# Sequence changes in a minibinder against an RlpA-like protein

The target is the RlpA-like protein double-psi beta-barrel domain-containing protein from Candidatus Kaiserbacteria.

Target sequence: MKKTYVVVMAAISYLALTTTTYARVETCMASWYGPGFNGRLMANGRPFNQDNPNLAAHKSLPFGTKLVITNLNNGKTHKTTVTDRGPYVKGRCVDVSRAGAIKLGFISRGHTRVRVQIVK

Starting binder sequence: MSALEEFKRRVGLGLGSRLYEDAKNEGIDLENDDAILSDEDIIKLLKILMKYGVLEDEEDVEEFAEKVIDKNVTVKEFLEKLEEFIQ

Predicted structure:
């Protein structure tokens, strides 16, 4: 009984250590952009709206790419779509709308560290 | 379509709109493609790019300035060189 339990628990721990998941993940600073830009065209040709949480700027990802963004300061997550280009600041890889920043809980802070995962 | 609108479409709404508004406040019309930018105008534009973090350090400023200062560039050429620099 005692030997058998120890062997089973060790095997379970070993199996858990050998399972890996591979995902495309990027860690960077995020910011948001907001008032003053409503109705102006984003790089994808569609109008910006600060109250639309389903828009994001990324320097190079194709338009339409789906992202899961996790705010590393508070653990909140938000799904969004690449619709615009930028930012061009070292260490910053994504900007979200005002509504996106509200969902992620960094509106007043203005920026946060995030994990960005591509989902298709 | 003006060079500014092409710049916004390729580079994104955020930078293009901020650059346009701040340049306009400095008396620089970035919608006039053929206007030649003086070195004084270019220095103002470099400060705007630093303000928005596009040029973060002295190396960035020196590298981009070499392409635009004392080159008699038009607005169109400035925007094209800026796009190349940030891509």
């Amino acid at each position: 009984m005692k030997k058998t339990y120890v062997v089973v628990m060790a095997a379970i721990s070993y199996l858990a250590l050998t399972t890996t998941t591979y995902a495309r993940v990027e860690t960077c600073m995020a910011s948001w952009y907001g008032p003053g830009f409503n109705g102006r065209l984003m790089a994808n040709g569609r109008p910006f709206n600060q109250d639309n949480p389903n828009l994001a700027a990324h320097k190079s990802l194709p338009f339409g790419t789906k992202l899961v963004i996790t705010n590393l300061n508070n653990g909140k997550t938000h799904k969004t779509t690449v619709t615009d280009r930028g930012p061009y600041v070292k260490g910053r890889c994504v900007d979200v709308s005002r509504a996106g920043a509200i969902k992620l809980g960094f509106i007043s802070r203005g920026h946060t560290r995030v994990r960005v995962q591509i989902v298709k | 379509m003006s060079a500014l609108e092409e710049f916004k479409r390729r580079v994104g709404l955020g930078l293009g709109s901020r650059l346009y508004e701040d340049a306009k406040n400095e008396g620089i019309d970035l919608e006039n493609d053929d206007a030649i930018l003086s070195d004084e105008d270019i220095i103002k534009l470099l400060k705007i790019l630093m303000k928005y973090g596009v040029l973060e350090d002295e190396e960035d400023v020196e590298e981009f300035a070499e392409k635009v200062i004392d080159k008699n560039v038009t607005v169109k050429e400035f925007l094209e060189k800026l796009e190349e620099f940030i891509q």

All structures and binding outcomes here are computed, and none has been measured.

## 1. Glu56Lys/Ile86Leu

Mutant Glu56Lys/Ile86Leu has lower predicted affinity than its parent, the starting design. The first change reverses a charge in a binder loop, and the second reshapes a hydrophobic side chain in helix 5. Neither design is placed reliably on the target, so contacts cannot explain the decline. The starting design remains the parent.

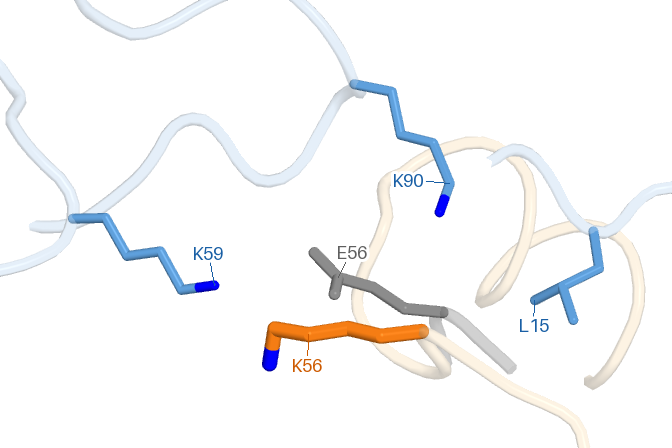
Glu56Lys near target Leu15, Lys59 and Lys90, with the old binder laid onto the new pose (old side chain gray, new one orange, target residues blue). Each close-up shows one of several predicted models, with close polar atoms joined by dashes; a bond that most other predictions lack is treated as absent in the text.

## 2. Val11Thr/Leu13Phe

With Val11Thr/Leu13Phe, the binder likely ranks below the parent. Threonine adds a hydroxyl in helix 1 with little change in size, while phenylalanine brings an aromatic ring to helix 2. The binding mode is uncertain both before and after, leaving the loss unexplained, and neither change is kept.

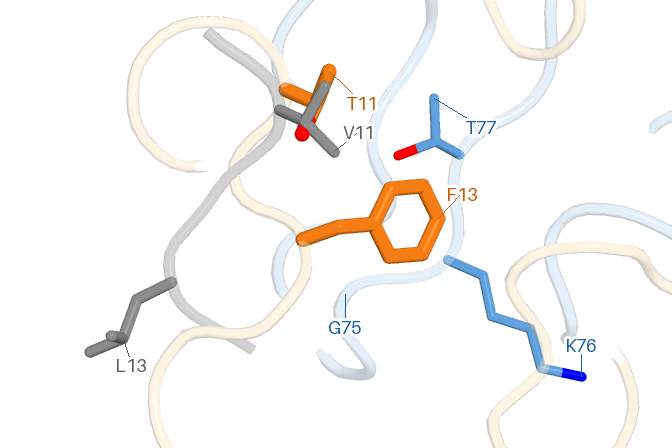
Val11Thr/Leu13Phe near target Gly75, Lys76 and Thr77, with the old binder laid onto the new pose.

## 3. Leu13Arg/Ser17Asn

The Leu13Arg/Ser17Asn form is predicted to grip the target less tightly. Both changes lie in binder helix 2, where a hydrophobic residue becomes cationic and a small hydroxyl gives way to an amide. Again there is no dependable interface to interpret, and the parent stands.

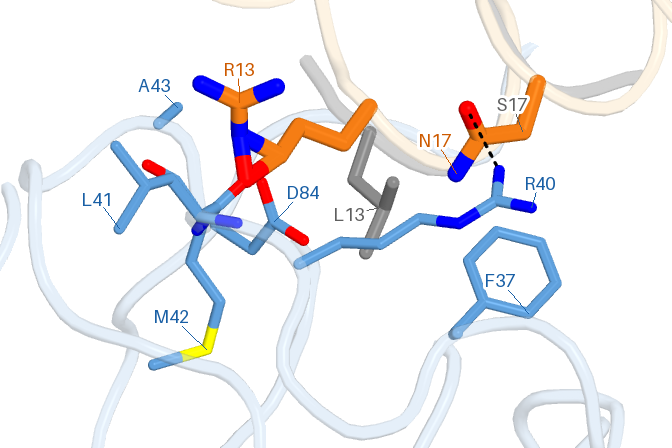
Leu13Arg/Ser17Asn near target Phe37, Arg40, Met42 and Asp84, with the old binder laid onto the new pose.

## 4. Gly14Arg

Mutant Gly14Arg has far higher predicted affinity than the parent. Whereas the glycine design has no well-defined position on the target, this one does. From binder helix 2, Arg14 forms a salt bridge with target Asp95, hydrogen-bonds to target Ser31 and the backbone of Trp32, and lies against target Tyr33 and Asp95.

Arginine combines a long reach with a flat, charged group able to donate several hydrogen bonds, which suits a site offering a carboxylate, other acceptors and an aromatic ring. These interactions apparently outweigh repulsion from nearby target Arg92. The mutant becomes the parent.

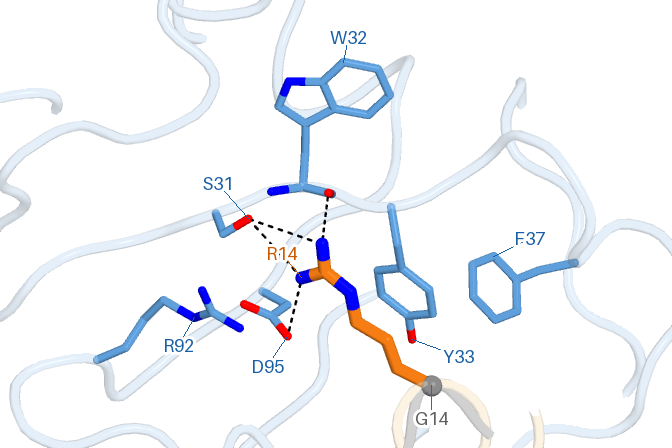
Gly14Arg with target Ser31, Trp32, Tyr33, Phe37, Arg92 and Asp95.

## 5. Lys8Val

With Lys8Val, the binder likely ranks alongside the parent. Lys8 in binder helix 1 only grazes target Ala43, and valine makes similarly marginal contact with target Leu41 and Ala43. Binder Leu13 also loses its packing against target Leu41, without evident net cost. Position 8 appears peripheral, and the change is not retained.

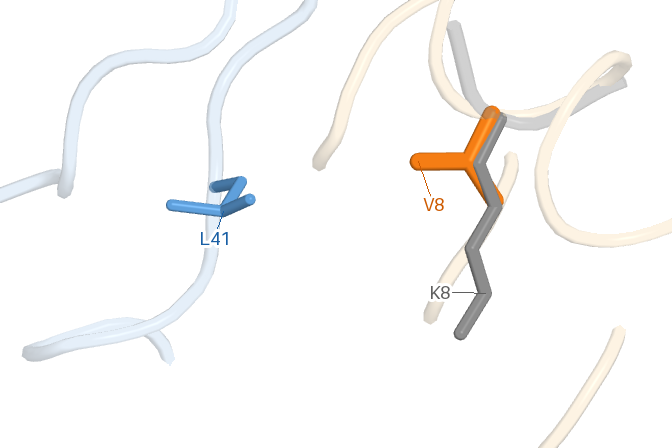
Lys8Val beside target Leu41.

## 6. Lys76Glu

The Lys76Glu form is expected to hold the target about as tightly as the parent. Neither residue at this position in binder helix 5 makes lasting contact with the target, which probably explains why even a charge reversal is tolerated. The parent keeps its lysine.

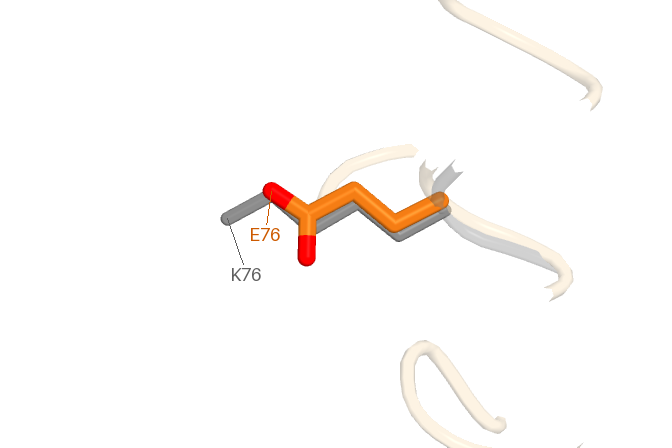
Lys76Glu, with no target residue close enough to be drawn.

## 7. Val11His/Leu15Glu

For Val11His/Leu15Glu, computed affinity is far lower than the parent's. In the parent, binder Val11 in helix 1 and Leu15 in helix 2 both rest against target Tyr88, and the Val11 backbone hydrogen-bonds to it. The mutant can no longer be placed reliably. Polar and charged groups are plausibly poor substitutes for hydrocarbon around this ring, although the two effects cannot be separated. Both changes are discarded.

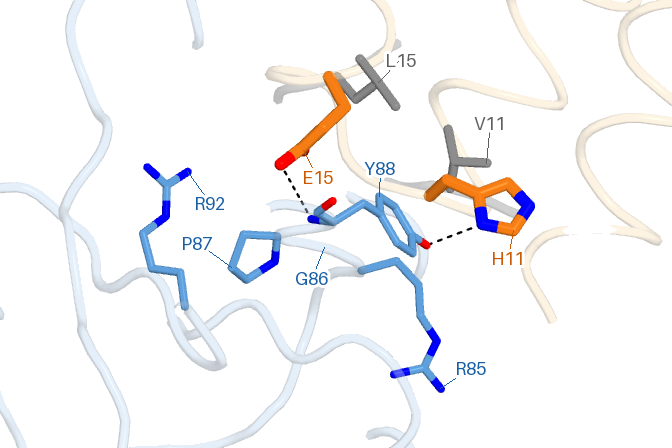
Val11His/Leu15Glu with target Arg85, Gly86, Pro87, Tyr88 and Arg92.

## 8. Glu56Ile

With Glu56Ile, the binder is predicted to fall below the parent. Glu56, in a binder loop, lies against target Lys90 and forms a salt bridge with it. Isoleucine preserves the packing but cannot pair with the charge. This single change therefore suggests that the carboxylate itself contributes, and Glu56 stays.

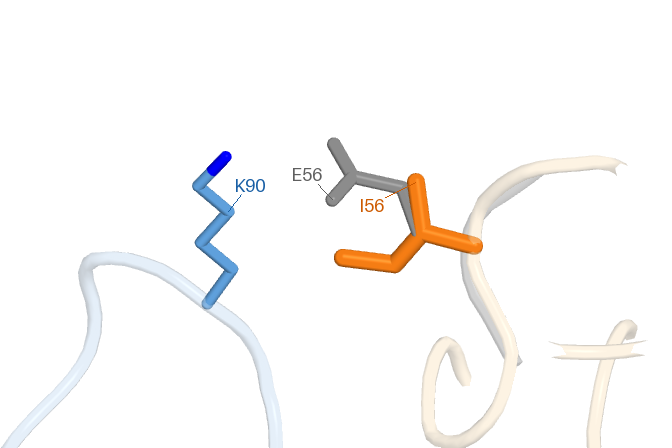
Glu56Ile beside target Lys90.

## 9. Gln87Val

The Gln87Val form is modelled as gripping the target about as tightly as the parent. The binder's terminal glutamine brushes target Lys59 and Tyr88, while valine makes a backbone hydrogen bond to that lysine. The new bond brings no clear advantage, perhaps because a chain end tends to be mobile and exposed to water. The change is not carried forward.

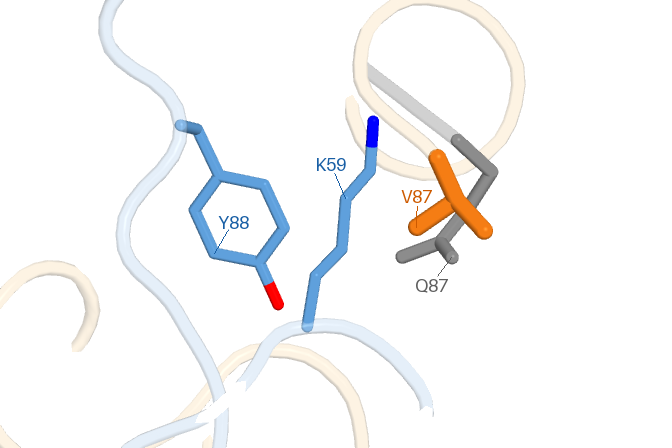
Gln87Val with target Lys59 and Tyr88.

## 10. Val11Ile/Gly12Glu

Mutant Val11Ile/Gly12Glu has much lower predicted affinity than the parent. Isoleucine enlarges the binder side chain that meets target Tyr88. Glutamate replaces a loop glycine that sits just within reach of target Ala43, Asp84 and Arg85. The mutant lacks a settled binding mode, possibly because glutamate crowds this close approach or restricts the loop, though isoleucine may share the blame. The parent is unchanged.

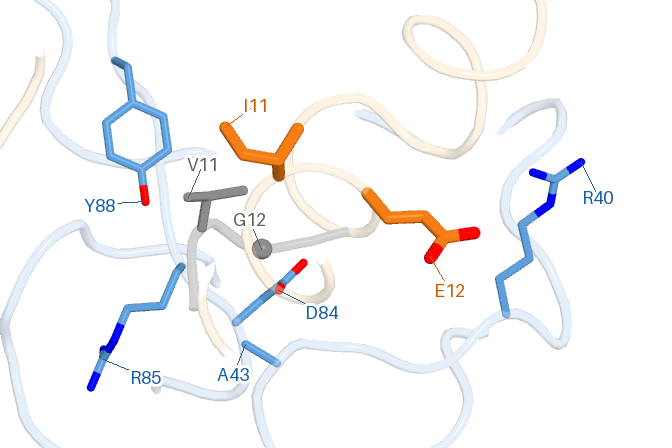
Val11Ile/Gly12Glu laid onto the earlier design's pose, near target Ala43, Asp84, Arg85 and Tyr88.

## 11. Arg10Tyr/Val11Trp

With Arg10Tyr/Val11Trp, the binder likely ranks far below the parent. Binder Arg10 only skims target Arg85 and Tyr88, whereas Val11 engages that tyrosine closely. With adjacent aromatic residues in helix 1, the complex becomes uncertain. Tryptophan may be too large for the space valine fills, but its effect is not isolated. Neither change is kept.

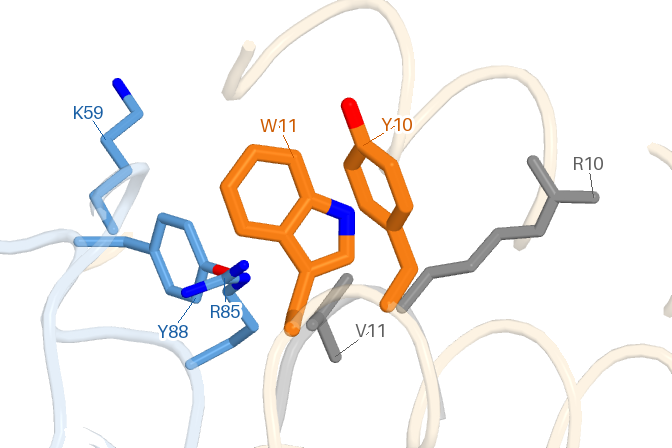
Arg10Tyr/Val11Trp laid onto the earlier design's pose, near target Lys59, Arg85 and Tyr88.

## 12. Arg10Lys/Tyr20Glu

The Arg10Lys/Tyr20Glu form is predicted to grip the target more tightly, and it becomes the parent. Binder Lys10 keeps the faint contact that arginine makes with target Arg85 and Tyr88. Position 20 in helix 2 has no persistent partner before or after, and binder Leu13 loses its packing against target Leu41.

These contacts do not explain the gain. A more negative binder might suit a site rich in lysine and arginine, although Lys76Glu shows that added negative charge does not help everywhere.

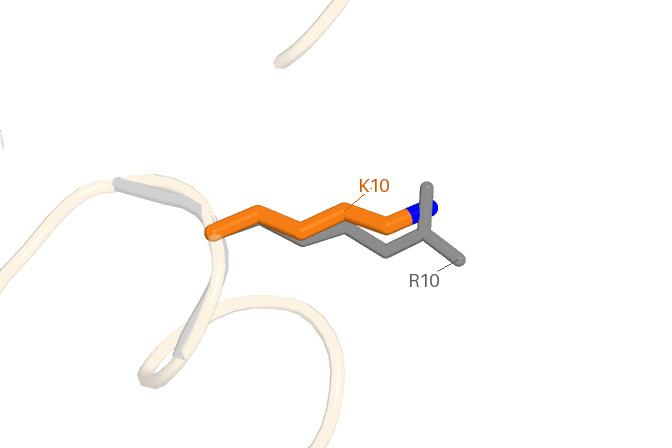
Arg10Lys, with no target residue close enough to be drawn.

## 13. Arg14Tyr/Val54Phe

For Arg14Tyr/Val54Phe, predicted affinity is far below the parent's. Tyrosine cannot reproduce the salt bridge from binder Arg14 to target Asp95 and is unlikely to match its hydrogen bonds to target Ser31 and Trp32. Phenylalanine adds bulk at a loop position that lightly touches target Tyr88. No reliable interface remains. Given mutant 4, loss of the arginine is the likelier cause, though Val54Phe is not tested alone. Both changes are dropped.

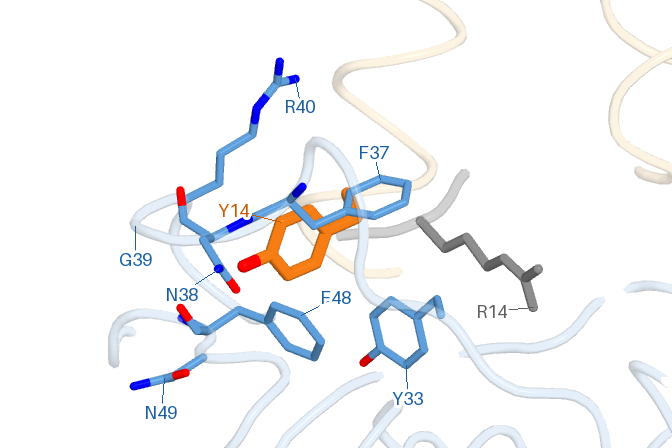
Arg14Tyr laid onto the earlier design's pose, near target Tyr33, Phe37, Arg40 and Phe48.

## 14. Glu21Tyr/Ile86Gln

With Glu21Tyr/Ile86Gln, the binder is expected to rank far below the parent. In binder helix 2, tyrosine gives up the salt bridge from Glu21 to target Arg40 and finds no stable contact in return. In helix 5, glutamine still lies against target Tyr88, but the backbone hydrogen bond to target Lys59 disappears.

Elsewhere, binder Leu13 regains target Leu41, and binder Glu56 hydrogen-bonds to the backbone of target Lys90. These additions apparently fail to compensate. Either change could dominate the loss, and neither is kept.

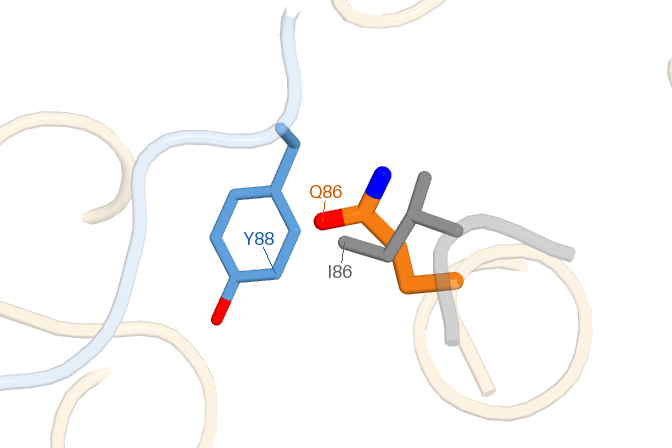
Ile86Gln beside target Tyr88.

## 15. Val11Tyr

The Val11Tyr form is predicted to hold the target far less tightly. Valine's packing and backbone hydrogen bond to target Tyr88 give way to an ill-defined complex. Here binder position 11 is changed alone, which supports the inference that it has little room for a large side chain. That reading also fits the earlier mutants carrying histidine, isoleucine or tryptophan. Val11 stays.

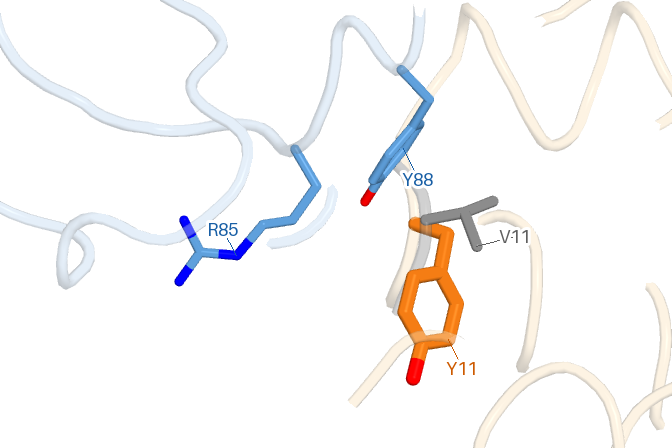
Val11Tyr with target Arg85 and Tyr88.

## 16. Gly12Ala/Leu13Ile

Mutant Gly12Ala/Leu13Ile has far lower computed affinity than the parent. In the parent, binder Gly12 approaches target Ala43, Asp84 and Arg85. Binder Leu13 nestles among target Phe37, Arg40, Met42 and Phe48, with its backbone hydrogen-bonded to target Asp84.

Adding one methyl group and moving a branch point are enough to leave the placement uncertain. This suggests a tight fit, in which alanine may disturb the turn or isoleucine may sit poorly in the largely hydrophobic patch. The parent is retained.

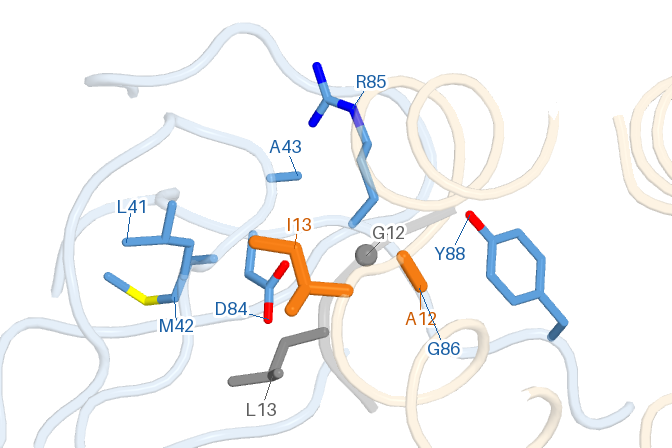
Gly12Ala/Leu13Ile laid onto the earlier design's pose, near target Leu41, Met42, Ala43, Asp84 and Arg85.

## 17. Lys10Glu/Gln87Arg

With Lys10Glu/Gln87Arg, the binder likely ranks far below the parent. Glutamate in helix 1 keeps the same glancing contact with target Arg85 and Tyr88. In this parent, binder Gln87 makes a backbone hydrogen bond to target Lys59, which arginine reduces to a slight touch. Repulsion between the arginine and that lysine may contribute, but the contacts scarcely account for so large a loss. Neither change is adopted.

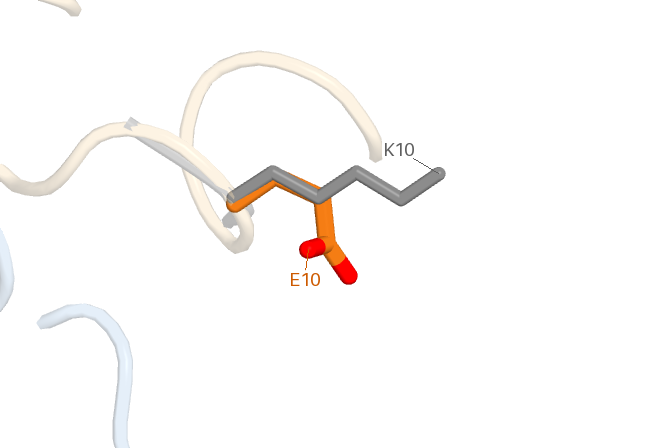
Lys10Glu, with no target residue close enough to be drawn.

## 18. Glu21Asp/Ile86Leu

The Glu21Asp/Ile86Leu form is modelled as gripping the target more tightly, and it becomes the parent. Binder Asp21 preserves the salt bridge to target Arg40 with a shorter side chain. Binder Leu86 keeps both the packing against target Tyr88 and the backbone hydrogen bond to target Lys59.

Additional packing appears along helix 2, where binder Leu13, Arg14 and Ser17 meet target Leu41, Phe37 and Arg40, respectively. The helix may be seated more closely, but neither change can be credited alone. Ile86Leu also occurs in the unfavorable mutant 1, with a different partner change and without Arg14.

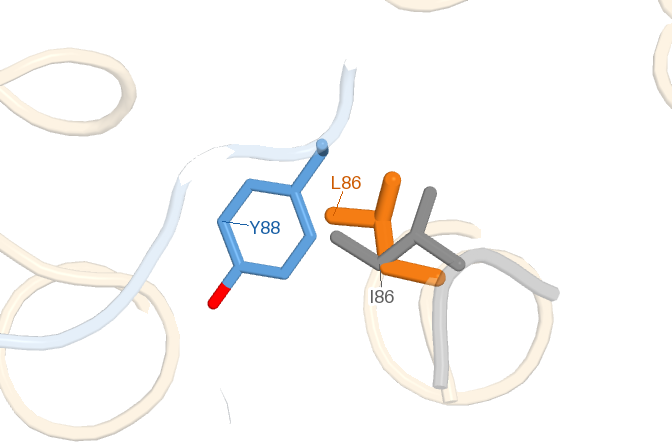
Ile86Leu beside target Tyr88.

## 19. Gly12Glu/Arg18Met

Mutant Gly12Glu/Arg18Met has much lower predicted affinity than the parent. Binder Arg18, in helix 2, only grazes target Phe37, while Gly12 lies near target Ala43, Asp84 and Arg85. The mutant has no dependable position on the target and is set aside. Every mutant replacing Gly12 shares this fate, which points to a need for glycine, although each also carries a second change.

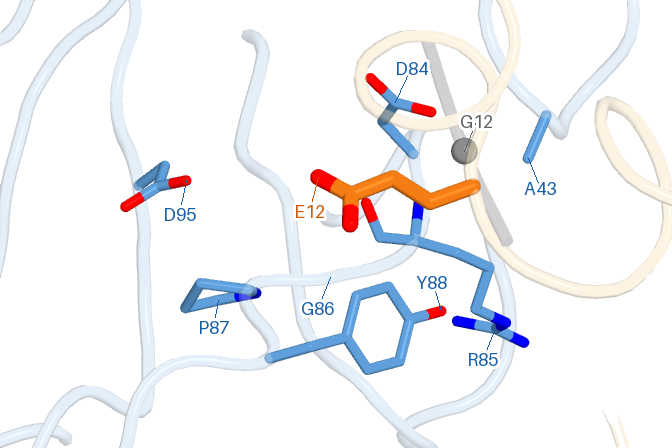
Gly12Glu laid onto the earlier design's pose, near target Ala43, Asp84, Arg85 and Tyr88.

## The resulting design and the target's preferences

The best design overall is mutant 18, which carries Arg10Lys/Gly14Arg/Tyr20Glu/Glu21Asp/Ile86Leu. It is predicted to bind far better than the starting design, with a confidently modelled interface.

Final binder sequence: MSALEEFKRKVGLRLGSRLEDDAKNEGIDLENDDAILSDEDIIKLLKILMKYGVLEDEEDVEEFAEKVIDKNVTVKEFLEKLEEFLQ

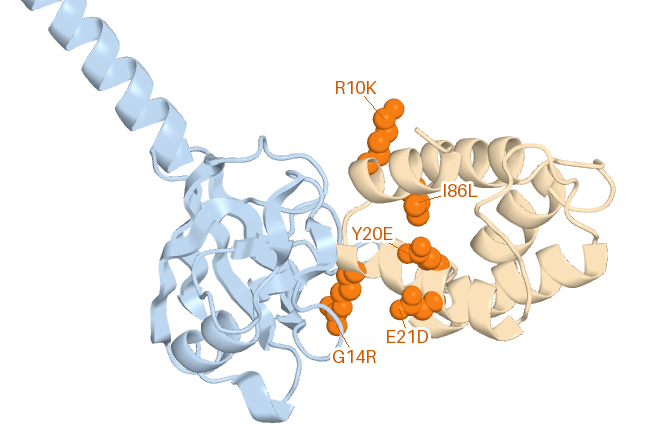
The final complex, with the target pale blue, the binder pale orange and side chains that differ from the start as orange spheres.

The predictions most clearly favor arginine at binder position 14, pairing with target Asp95, hydrogen-bonding to Ser31 and Trp32, and lying against Tyr33 and Phe37. Next to it they favor the binder's original Val11, Gly12 and Leu13. This segment supplies a compact hydrophobic group for target Tyr88, a turn with no side chain, and a leucine for the patch formed by target Tyr33, Phe37, Arg40, Leu41, Met42 and Phe48.

Around this core, the favored design sets aliphatic binder residues Leu15, Val54 and Leu86 against target Tyr88, with the Leu86 backbone bonded to target Lys59. Acidic side chains meet the target's positive charges: binder Asp21 pairs with target Arg40, supported by a hydrogen bond from binder Ser17, and binder Asp57 and Asp60 pair with target Lys90. Binder Glu56 only rests against that lysine in the final model, though it is preferred to isoleucine in an earlier parent.

The changes tried at binder positions 8 and 76 matter little. The predictions disfavor a bulky residue at 11 and loss of the acid at 56. On the less direct evidence of paired changes, they also argue against replacing Gly12 or Leu13, putting polar side chains at 15 or 86, removing the acid at 21, and combining glutamate at 10 with arginine at 87.